Fitting a Nanobody to an Acidic Helix and Strand

How does a binder grip a surface that mixes negative charge with greasy patches? The target, a DUF1499 domain-containing protein from Planctomycetia, offers a helix where glutamates flank valine and leucine, beside an acidic strand. Covering the nonpolar residues strips water from the nearby carboxylates, which then need new partners.

Target sequence: MAFGFPAFHTERYTLWEAHLDAHELAVEAILALRWTITDESDDTIRASTGISLWSWGERVTVRFRTGKTLIITSRCAIPTQCFDWGKNRSNVNAFLNRLEKLSSPADRDLR

Starting nanobody sequence: QVQLQESGGGLVQPGGSLRLSCAASGTIVSSVSMGWYRQAPGKERELVASILSRGNTYYAESVEGRFTISRDNVKNTLYLQMNSLKPEDTAMYYCRDSRHGSWGQGTQVTVSS

In silico complex, binder last:
Amino acid sequence: MAFGFPAFHTERYTLWEAHLDAHELAVEAILALRWTITDESDDTIRASTGISLWSWGERVTVRFRTGKTLIITSRCAIPTQCFDWGKNRSNVNAFLNRLEKLSSPADRDLR
Amino acid sequence: QVQLQESGGGLVQPGGSLRLSCAASGTIVSSVSMGWYRQAPGKERELVASILSRGNTYYAESVEGRFTISRDNVKNTLYLQMNSLKPEDTAMYYCRDSRHGSWGQGTQVTVSS
Repeated sequence: MAFGFPAFHTERYTLWEAHLDAHELAVEAILALRWTITDESDDTIRASTGISLWSWGERVTVRFRTGKTLIITSRCAIPTQCFDWGKNRSNVNAFLNRLEKLSSPADRDLR
Repeated sequence: QVQLQESGGGLVQPGGSLRLSCAASGTIVSSVSMGWYRQAPGKERELVASILSRGNTYYAESVEGRFTISRDNVKNTLYLQMNSLKPEDTAMYYCRDSRHGSWGQGTQVTVSS
């Protein structure tokens, strides 16, 4: 009998710039972090943080809501047997930090 | 509704160049994030280059400095200029609107002496 919980971390983020494209910025942030995009649609982006989907990586999901709000979740790729050790929170923080930098007009223009 | 047609692949010697084209309909290439992906046999698919609606470009580390993504808004066409080609660039190449949910047939690039 196996026991375990999926470890994950979820945060909500709202873009402060009303005219920015949240989906485009999320793609840009994911690519800057060198994560692999595995699925894209109008309201969802899915990515993997590992080199192999089955080799101890995390699955990152970004969902887009109305009002320039997005919800990001990082969870262990191996269900039910993951000890997080803060990696999922670190992934979400890395994404949001990158997204925040990209949403600043001064930082976007300095590249 | 979005239709993307890749072309321009072929056989080329190492050090050579190719220009891939992606004719688009059902979307405007300047209004969305567009990208080129590649997949070699037995390998995972990878993003090669991306151009955002506002014009920013991003490249995979393995191709930076050798490949250039661009678009022609009049012809509604996305391009990938590939220079200094290496055998490791051999793959099926796909263009993609970042929000499109399916993959087309792509265009084959083969770099061999």

Every structure and outcome here is a computer prediction, with no laboratory measurement behind it. Residues are numbered sequentially along each chain, without an antibody numbering scheme. Each mutant is built on, and compared with, the baseline, meaning the best design so far.

Initially, the binder's CDR2 loop lies against the target's helix at E24 and E28, while framework Y37 hydrogen-bonds to target E40 in the strand.

Problem: Is L52->M + S98->R predicted to harm or help the complex?

Solution: Help, and this mutant becomes the baseline. In CDR2, M52 rests against target E28 as leucine did. In CDR3, where serine only grazed the target, R98 reaches target V27 and forms a salt bridge with E40. The pose shifts, and binder R96 also pairs with target E40. Positive charge plausibly suits this strand, though neither replacement is tested alone.

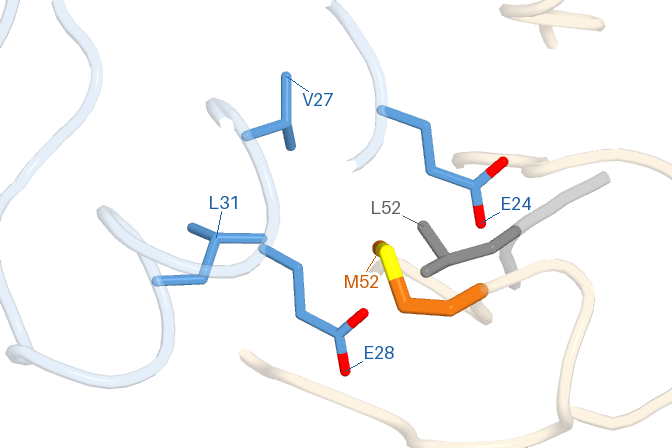
L52->M near target E24, V27, E28 and L31, with the old side chain gray, the new one orange and target residues blue. Throughout, dashed lines are the polar contacts of just the one model drawn; a bond that most other predictions lack is treated as absent in the text.

Problem: Is N56->K expected to keep, gain or lose binding?

Solution: Likely to gain, so it joins the baseline. This CDR2 position trades a hydrogen bond to target E28 for a faint touch, while binder R96 gains a salt bridge to target D42. General attraction between lysine and the acidic surface may explain the benefit.

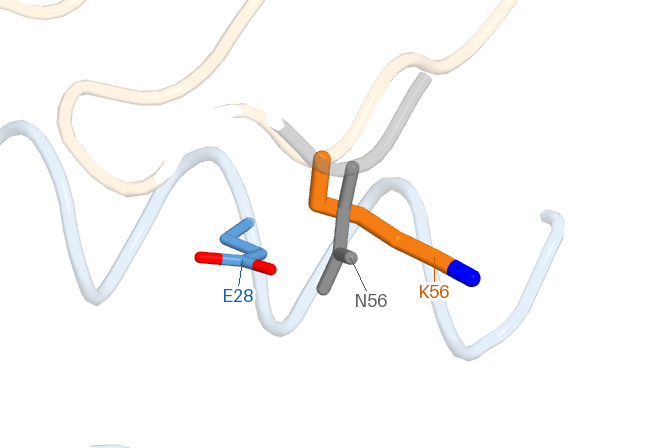
N56->K beside target E28.

Problem: Is R54->Y + Y58->N bad news for predicted binding?

Solution: Yes, it suffers badly, and no reliable pose emerges. In the baseline's CDR2, R54 pairs with target E28 and touches R111, while Y58 hydrogen-bonds to target E28 and covers L31 and A32. Either loss could be responsible.

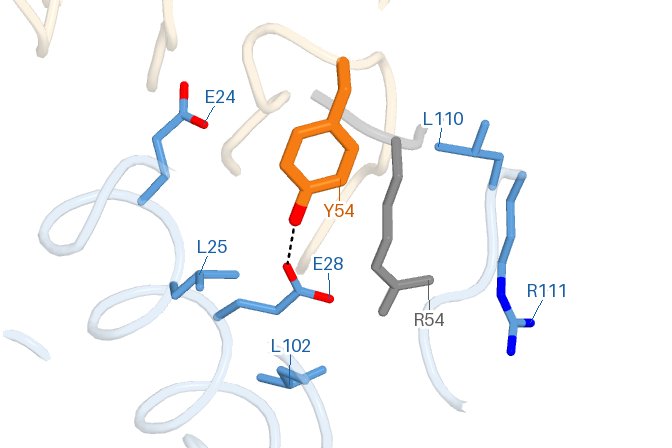
R54->Y with target E24, E28 and R111 among the surrounding residues.

Problem: Does S50->P + R54->P + R99->T harm or help the modelled complex?

Solution: It does great harm, leaving the pose uncertain. Binder S50 and R99 only brushed the target, but R54 had its salt bridge to target E28. Prolines may also distort CDR2 by restricting its backbone.

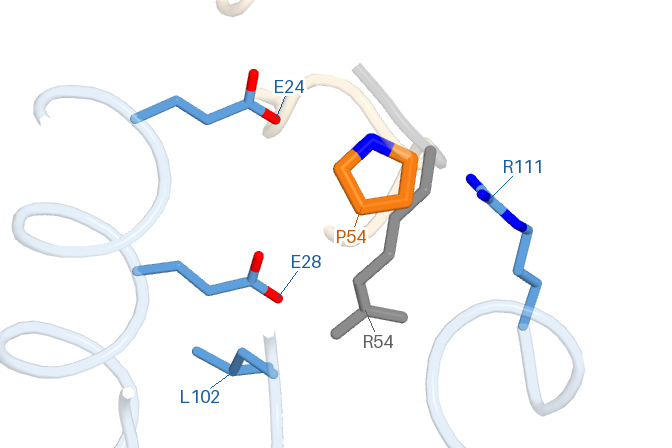
R54->P laid onto the earlier pose, near target E24, E28, L102 and R111.

Problem: Should we expect S50->F + S53->Y + Y58->W to keep, gain or lose binding?

Solution: Likely to lose. In a shifted pose, binder F50 reaches target V27, L31 and E40. However, Y53 lacks serine's hydrogen bonds to target E24, and W58 keeps only target L31. Extra bulk seems a poor exchange for those polar bonds.

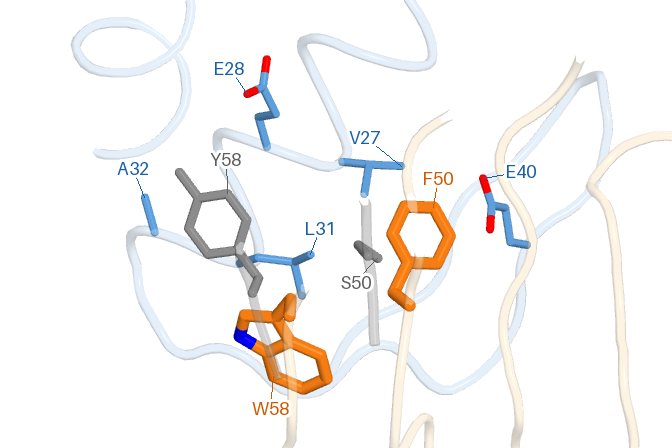
Y58->W + S50->F near target V27, E28, L31, A32 and E40.

Problem: Is Y58->N alone bad news for computed binding?

Solution: Yes, it falls sharply, with no dependable pose. Asparagine can hydrogen-bond, but is probably too short and polar to cover target L31 and A32. This replacement could account for the earlier loss with R54->Y.

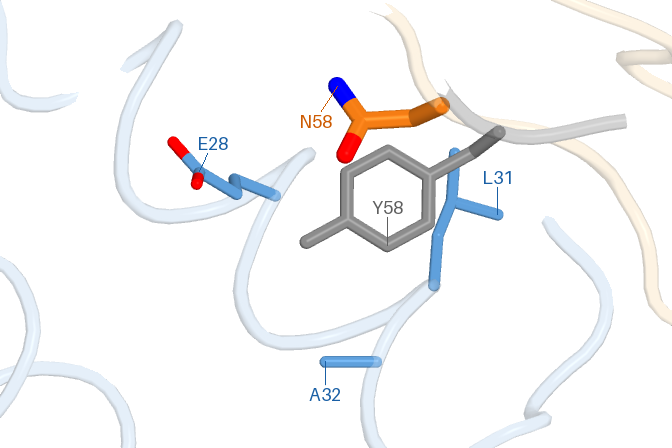
Y58->N near target E28, L31 and A32.

Problem: Is S50->D + S53->K + Y58->L predicted to be harmful or helpful?

Solution: Neither; it is roughly neutral, and the baseline stands. The pose shifts, D50 skims target V27, and K53 retains a backbone hydrogen bond to target E24. L58 gives up tyrosine's hydrogen bond but lies against target V27, E28 and L31, suggesting that nonpolar cover matters here.

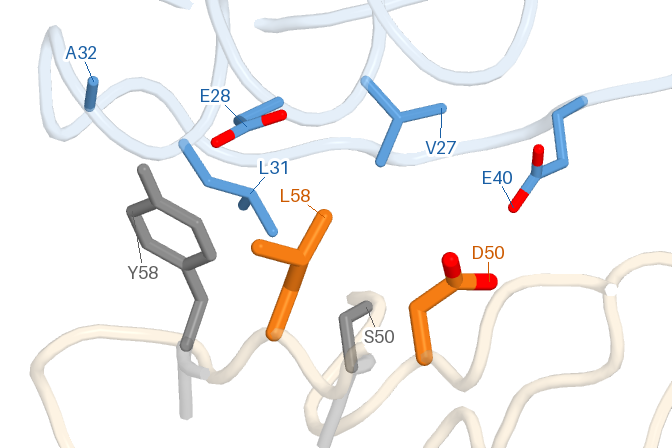
Y58->L + S50->D near target V27, E28, L31, A32 and E40.

Problem: Would Y58->W + R96->K be expected to keep, gain or lose binding?

Solution: Likely to lose heavily, and no pose is convincing. Tryptophan may fit the helix less well than tyrosine, or lysine may fail to reproduce the salt bridges from CDR3's R96 to target E40 and D42.

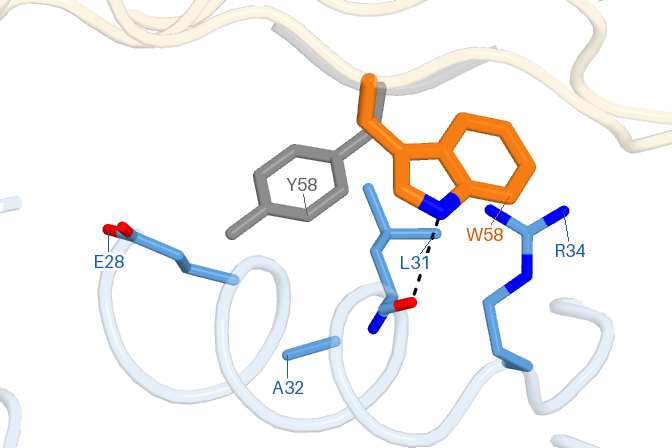
Y58->W near target E28, L31, A32 and R34.

Problem: Does I28->T + R98->N spell trouble for predicted binding?

Solution: Yes, serious trouble, with no trustworthy placement. Binder I28, in CDR1, had no lasting target contact. Suspicion therefore falls on R98, since short, neutral asparagine cannot reproduce its salt bridge to target E40.

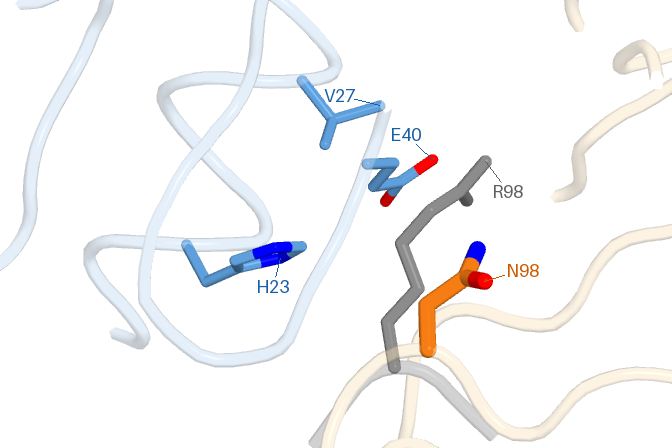
R98->N near target H23, V27 and E40.

Problem: Is S33->N + S53->I + R98->K harmful or helpful in the model?

Solution: Very harmful. The pose moves, and although K98 still pairs with target E40, it leaves V27. Binder positions 33, in CDR1, and 53 both lose hold of target E24. Keeping the positive charge is apparently not enough.

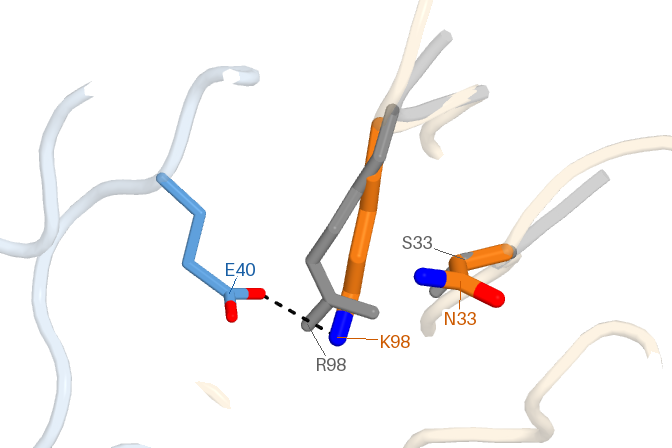
R98->K + S33->N with target E40, the old binder laid onto the new pose.

Problem: Is I28->T + R54->Y + G101->V expected to keep, gain or lose binding?

Solution: Likely to gain, giving a new baseline. T28 stays clear of the target. Y54 swaps the salt bridge to target E28 for a hydrogen bond and packing, and CDR3's V101 meets target S41, where glycine only grazed D42. Framework Y37 and E44 gain strand contacts, although R96 loses its salt bridges. Credit cannot be divided, but I28->T and R54->Y appear tolerable despite their earlier company.

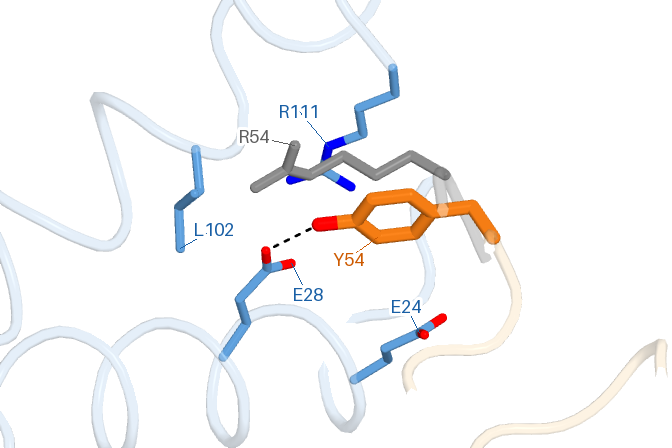
R54->Y near target E24, E28, L102 and R111.

Problem: Is S53->N + Y54->D + Y58->Q bad news for modelled binding?

Solution: Yes, it drops steeply, and the pose is unresolved. These replacements alter the binder's contacts with target E24 and E28 together. Polar glutamine is probably a poor cover for target L31, though its share is uncertain.

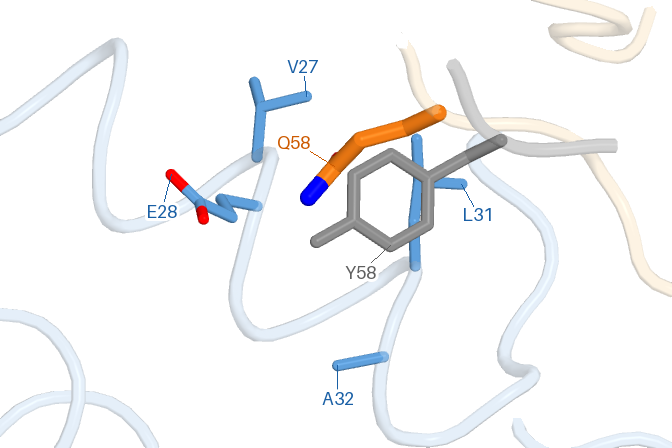
Y58->Q near target V27, E28, L31 and A32.

Problem: Is S50->N + Y54->E predicted to harm or help?

Solution: Help, and both replacements enter the baseline. N50 settles against target L31, which serine scarcely reached, while binder S33 gains hydrogen bonds to target E24 and M52 reaches target V27. Yet E54 loses tyrosine's contacts and puts negative charge near target E24 and E28. Its own contacts do not explain the gain.

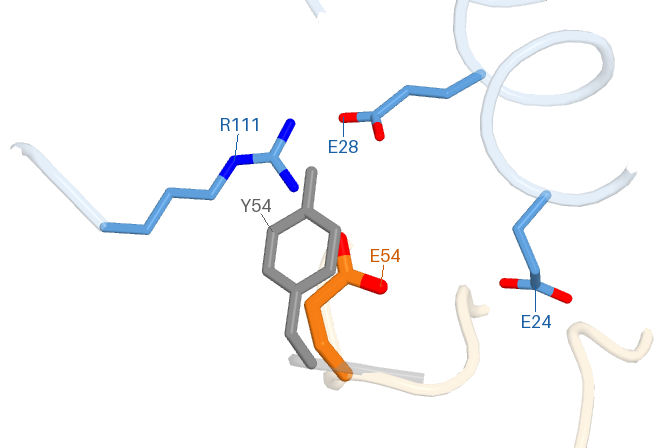
Y54->E near target E24, E28 and R111.

Problem: Is R96->T expected to keep, gain or lose binding?

Solution: Likely to lose a great deal. In this baseline, R96 forms a salt bridge with target D39 and hydrogen-bonds to the backbone of E40. Threonine makes no steady contact, and binder R45 pairing with target D39 does not compensate. Arginine's reach and charge probably both matter.

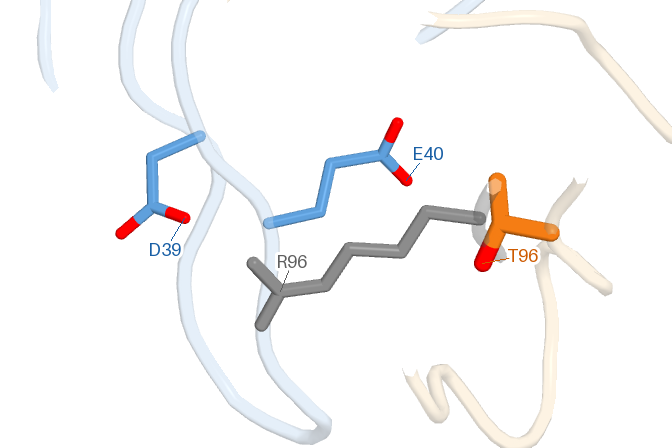
R96->T near target D39 and E40.

Problem: Is Y58->L bad news for predicted binding?

Solution: No, it is neutral news, and the baseline keeps tyrosine. Leucine loses the hydrogen bond to target E28 and the contact with A32, but still lies against E28 and L31. The hydroxyl thus seems dispensable when nonpolar cover remains.

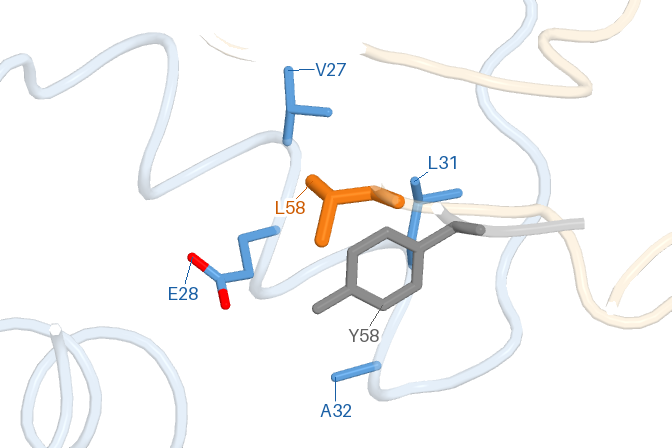
Y58->L near target V27, E28, L31 and A32.

Problem: On the present baseline, is Y58->N harmful or helpful to the computed complex?

Solution: Very harmful. The binder shifts, N58 leaves target E28, L31 and A32 to brush target N97, and binder S33 loses its hydrogen bonds to target E24. The intervening improvements do not appear to make up for uncovering the helix.

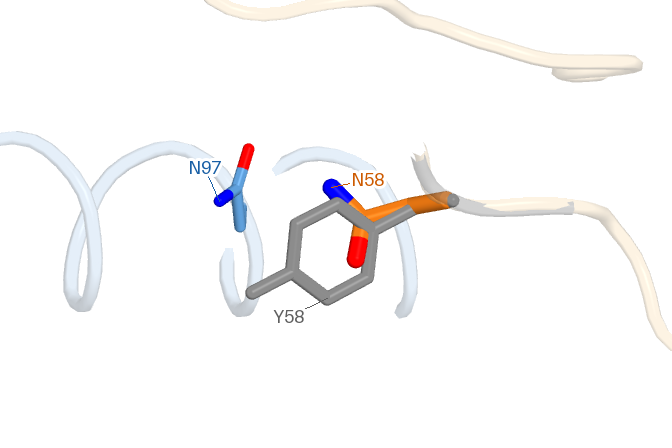
Y58->N with target N97, the old binder laid onto the new pose.

Problem: Should N50->G be expected to keep, gain or lose binding?

Solution: Likely to lose substantially. Glycine abandons target L31, the pose changes, and binder Y37 leaves target I37 and T38. Since serine served here earlier, having no side chain may leave a gap or make CDR2 too flexible.

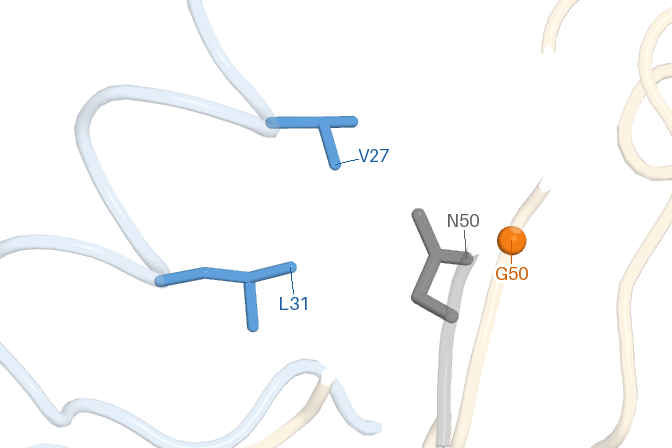
N50->G near target V27 and L31.

Problem: Is S53->I + R98->F bad news for modelled binding?

Solution: Yes, it suffers greatly. I53 touches target E24 without serine's hydrogen bonds. F98 keeps arginine's packing against target H23, E40 and S41, but loses the salt bridges to D21 and D42 and the backbone bond to D42. Covering carboxylates without pairing them is probably costly.

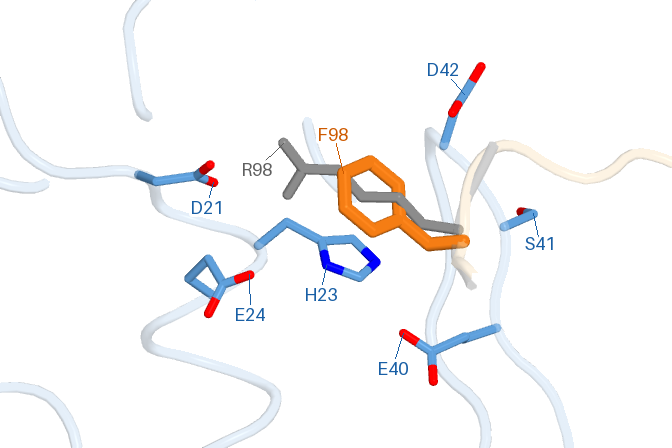
R98->F near target D21, H23, E24, E40, S41 and D42.

Problem: Is Y58->E predicted to harm or help the complex?

Solution: Harm, severely, with no credible pose. Glutamate would bring like charge toward target E28 and cover L31 and A32 poorly, which fits the pattern of polar replacements here.

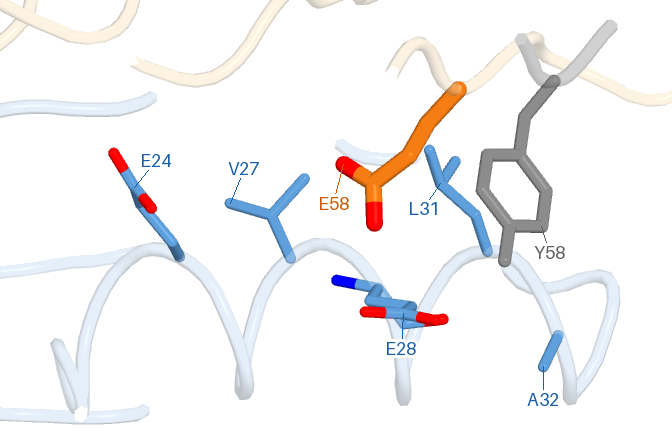
Y58->E near target E24, V27, E28, L31 and A32.

The best design overall carries I28->T + S50->N + L52->M + R54->E + N56->K + S98->R + G101->V. It is predicted to bind far better than the starting nanobody, with a confidently modelled interface.

Final sequence: QVQLQESGGGLVQPGGSLRLSCAASGTTVSSVSMGWYRQAPGKERELVANIMSEGKTYYAESVEGRFTISRDNVKNTLYLQMNSLKPEDTAMYYCRDRRHVSWGQGTQVTVSS

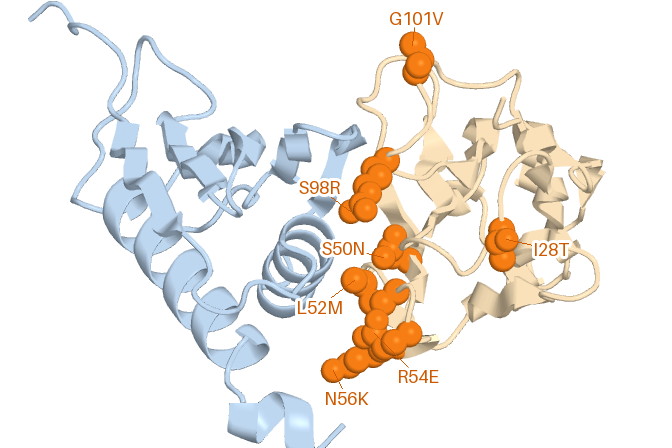
The whole final complex, target pale blue and binder pale orange, with side chains that differ from the start as orange spheres.

On the target's helix, the predictions favor tyrosine or leucine at binder position 58 to cover L31, supported by N50 and M52. Small hydrogen-bonding serines at binder positions 33 and 53 suit target E24, and binder K56 pairs with target E28 in the final model. Binder position 54 accommodates arginine, tyrosine or glutamate, so charge alone is an unreliable guide there.

Around the acidic strand, the predictions favor arginines at binder positions 96 and 98, reaching target D39, D21 and D42. Framework Y37, E44 and L47 extend the interface along target I37 and T38. The models argue against asparagine or glutamate at binder position 58, glycine at 50 and threonine at 96. Less certainly, since these changes come only in combinations, they also disfavor bulky nonpolar residues at 53 and replacing R98.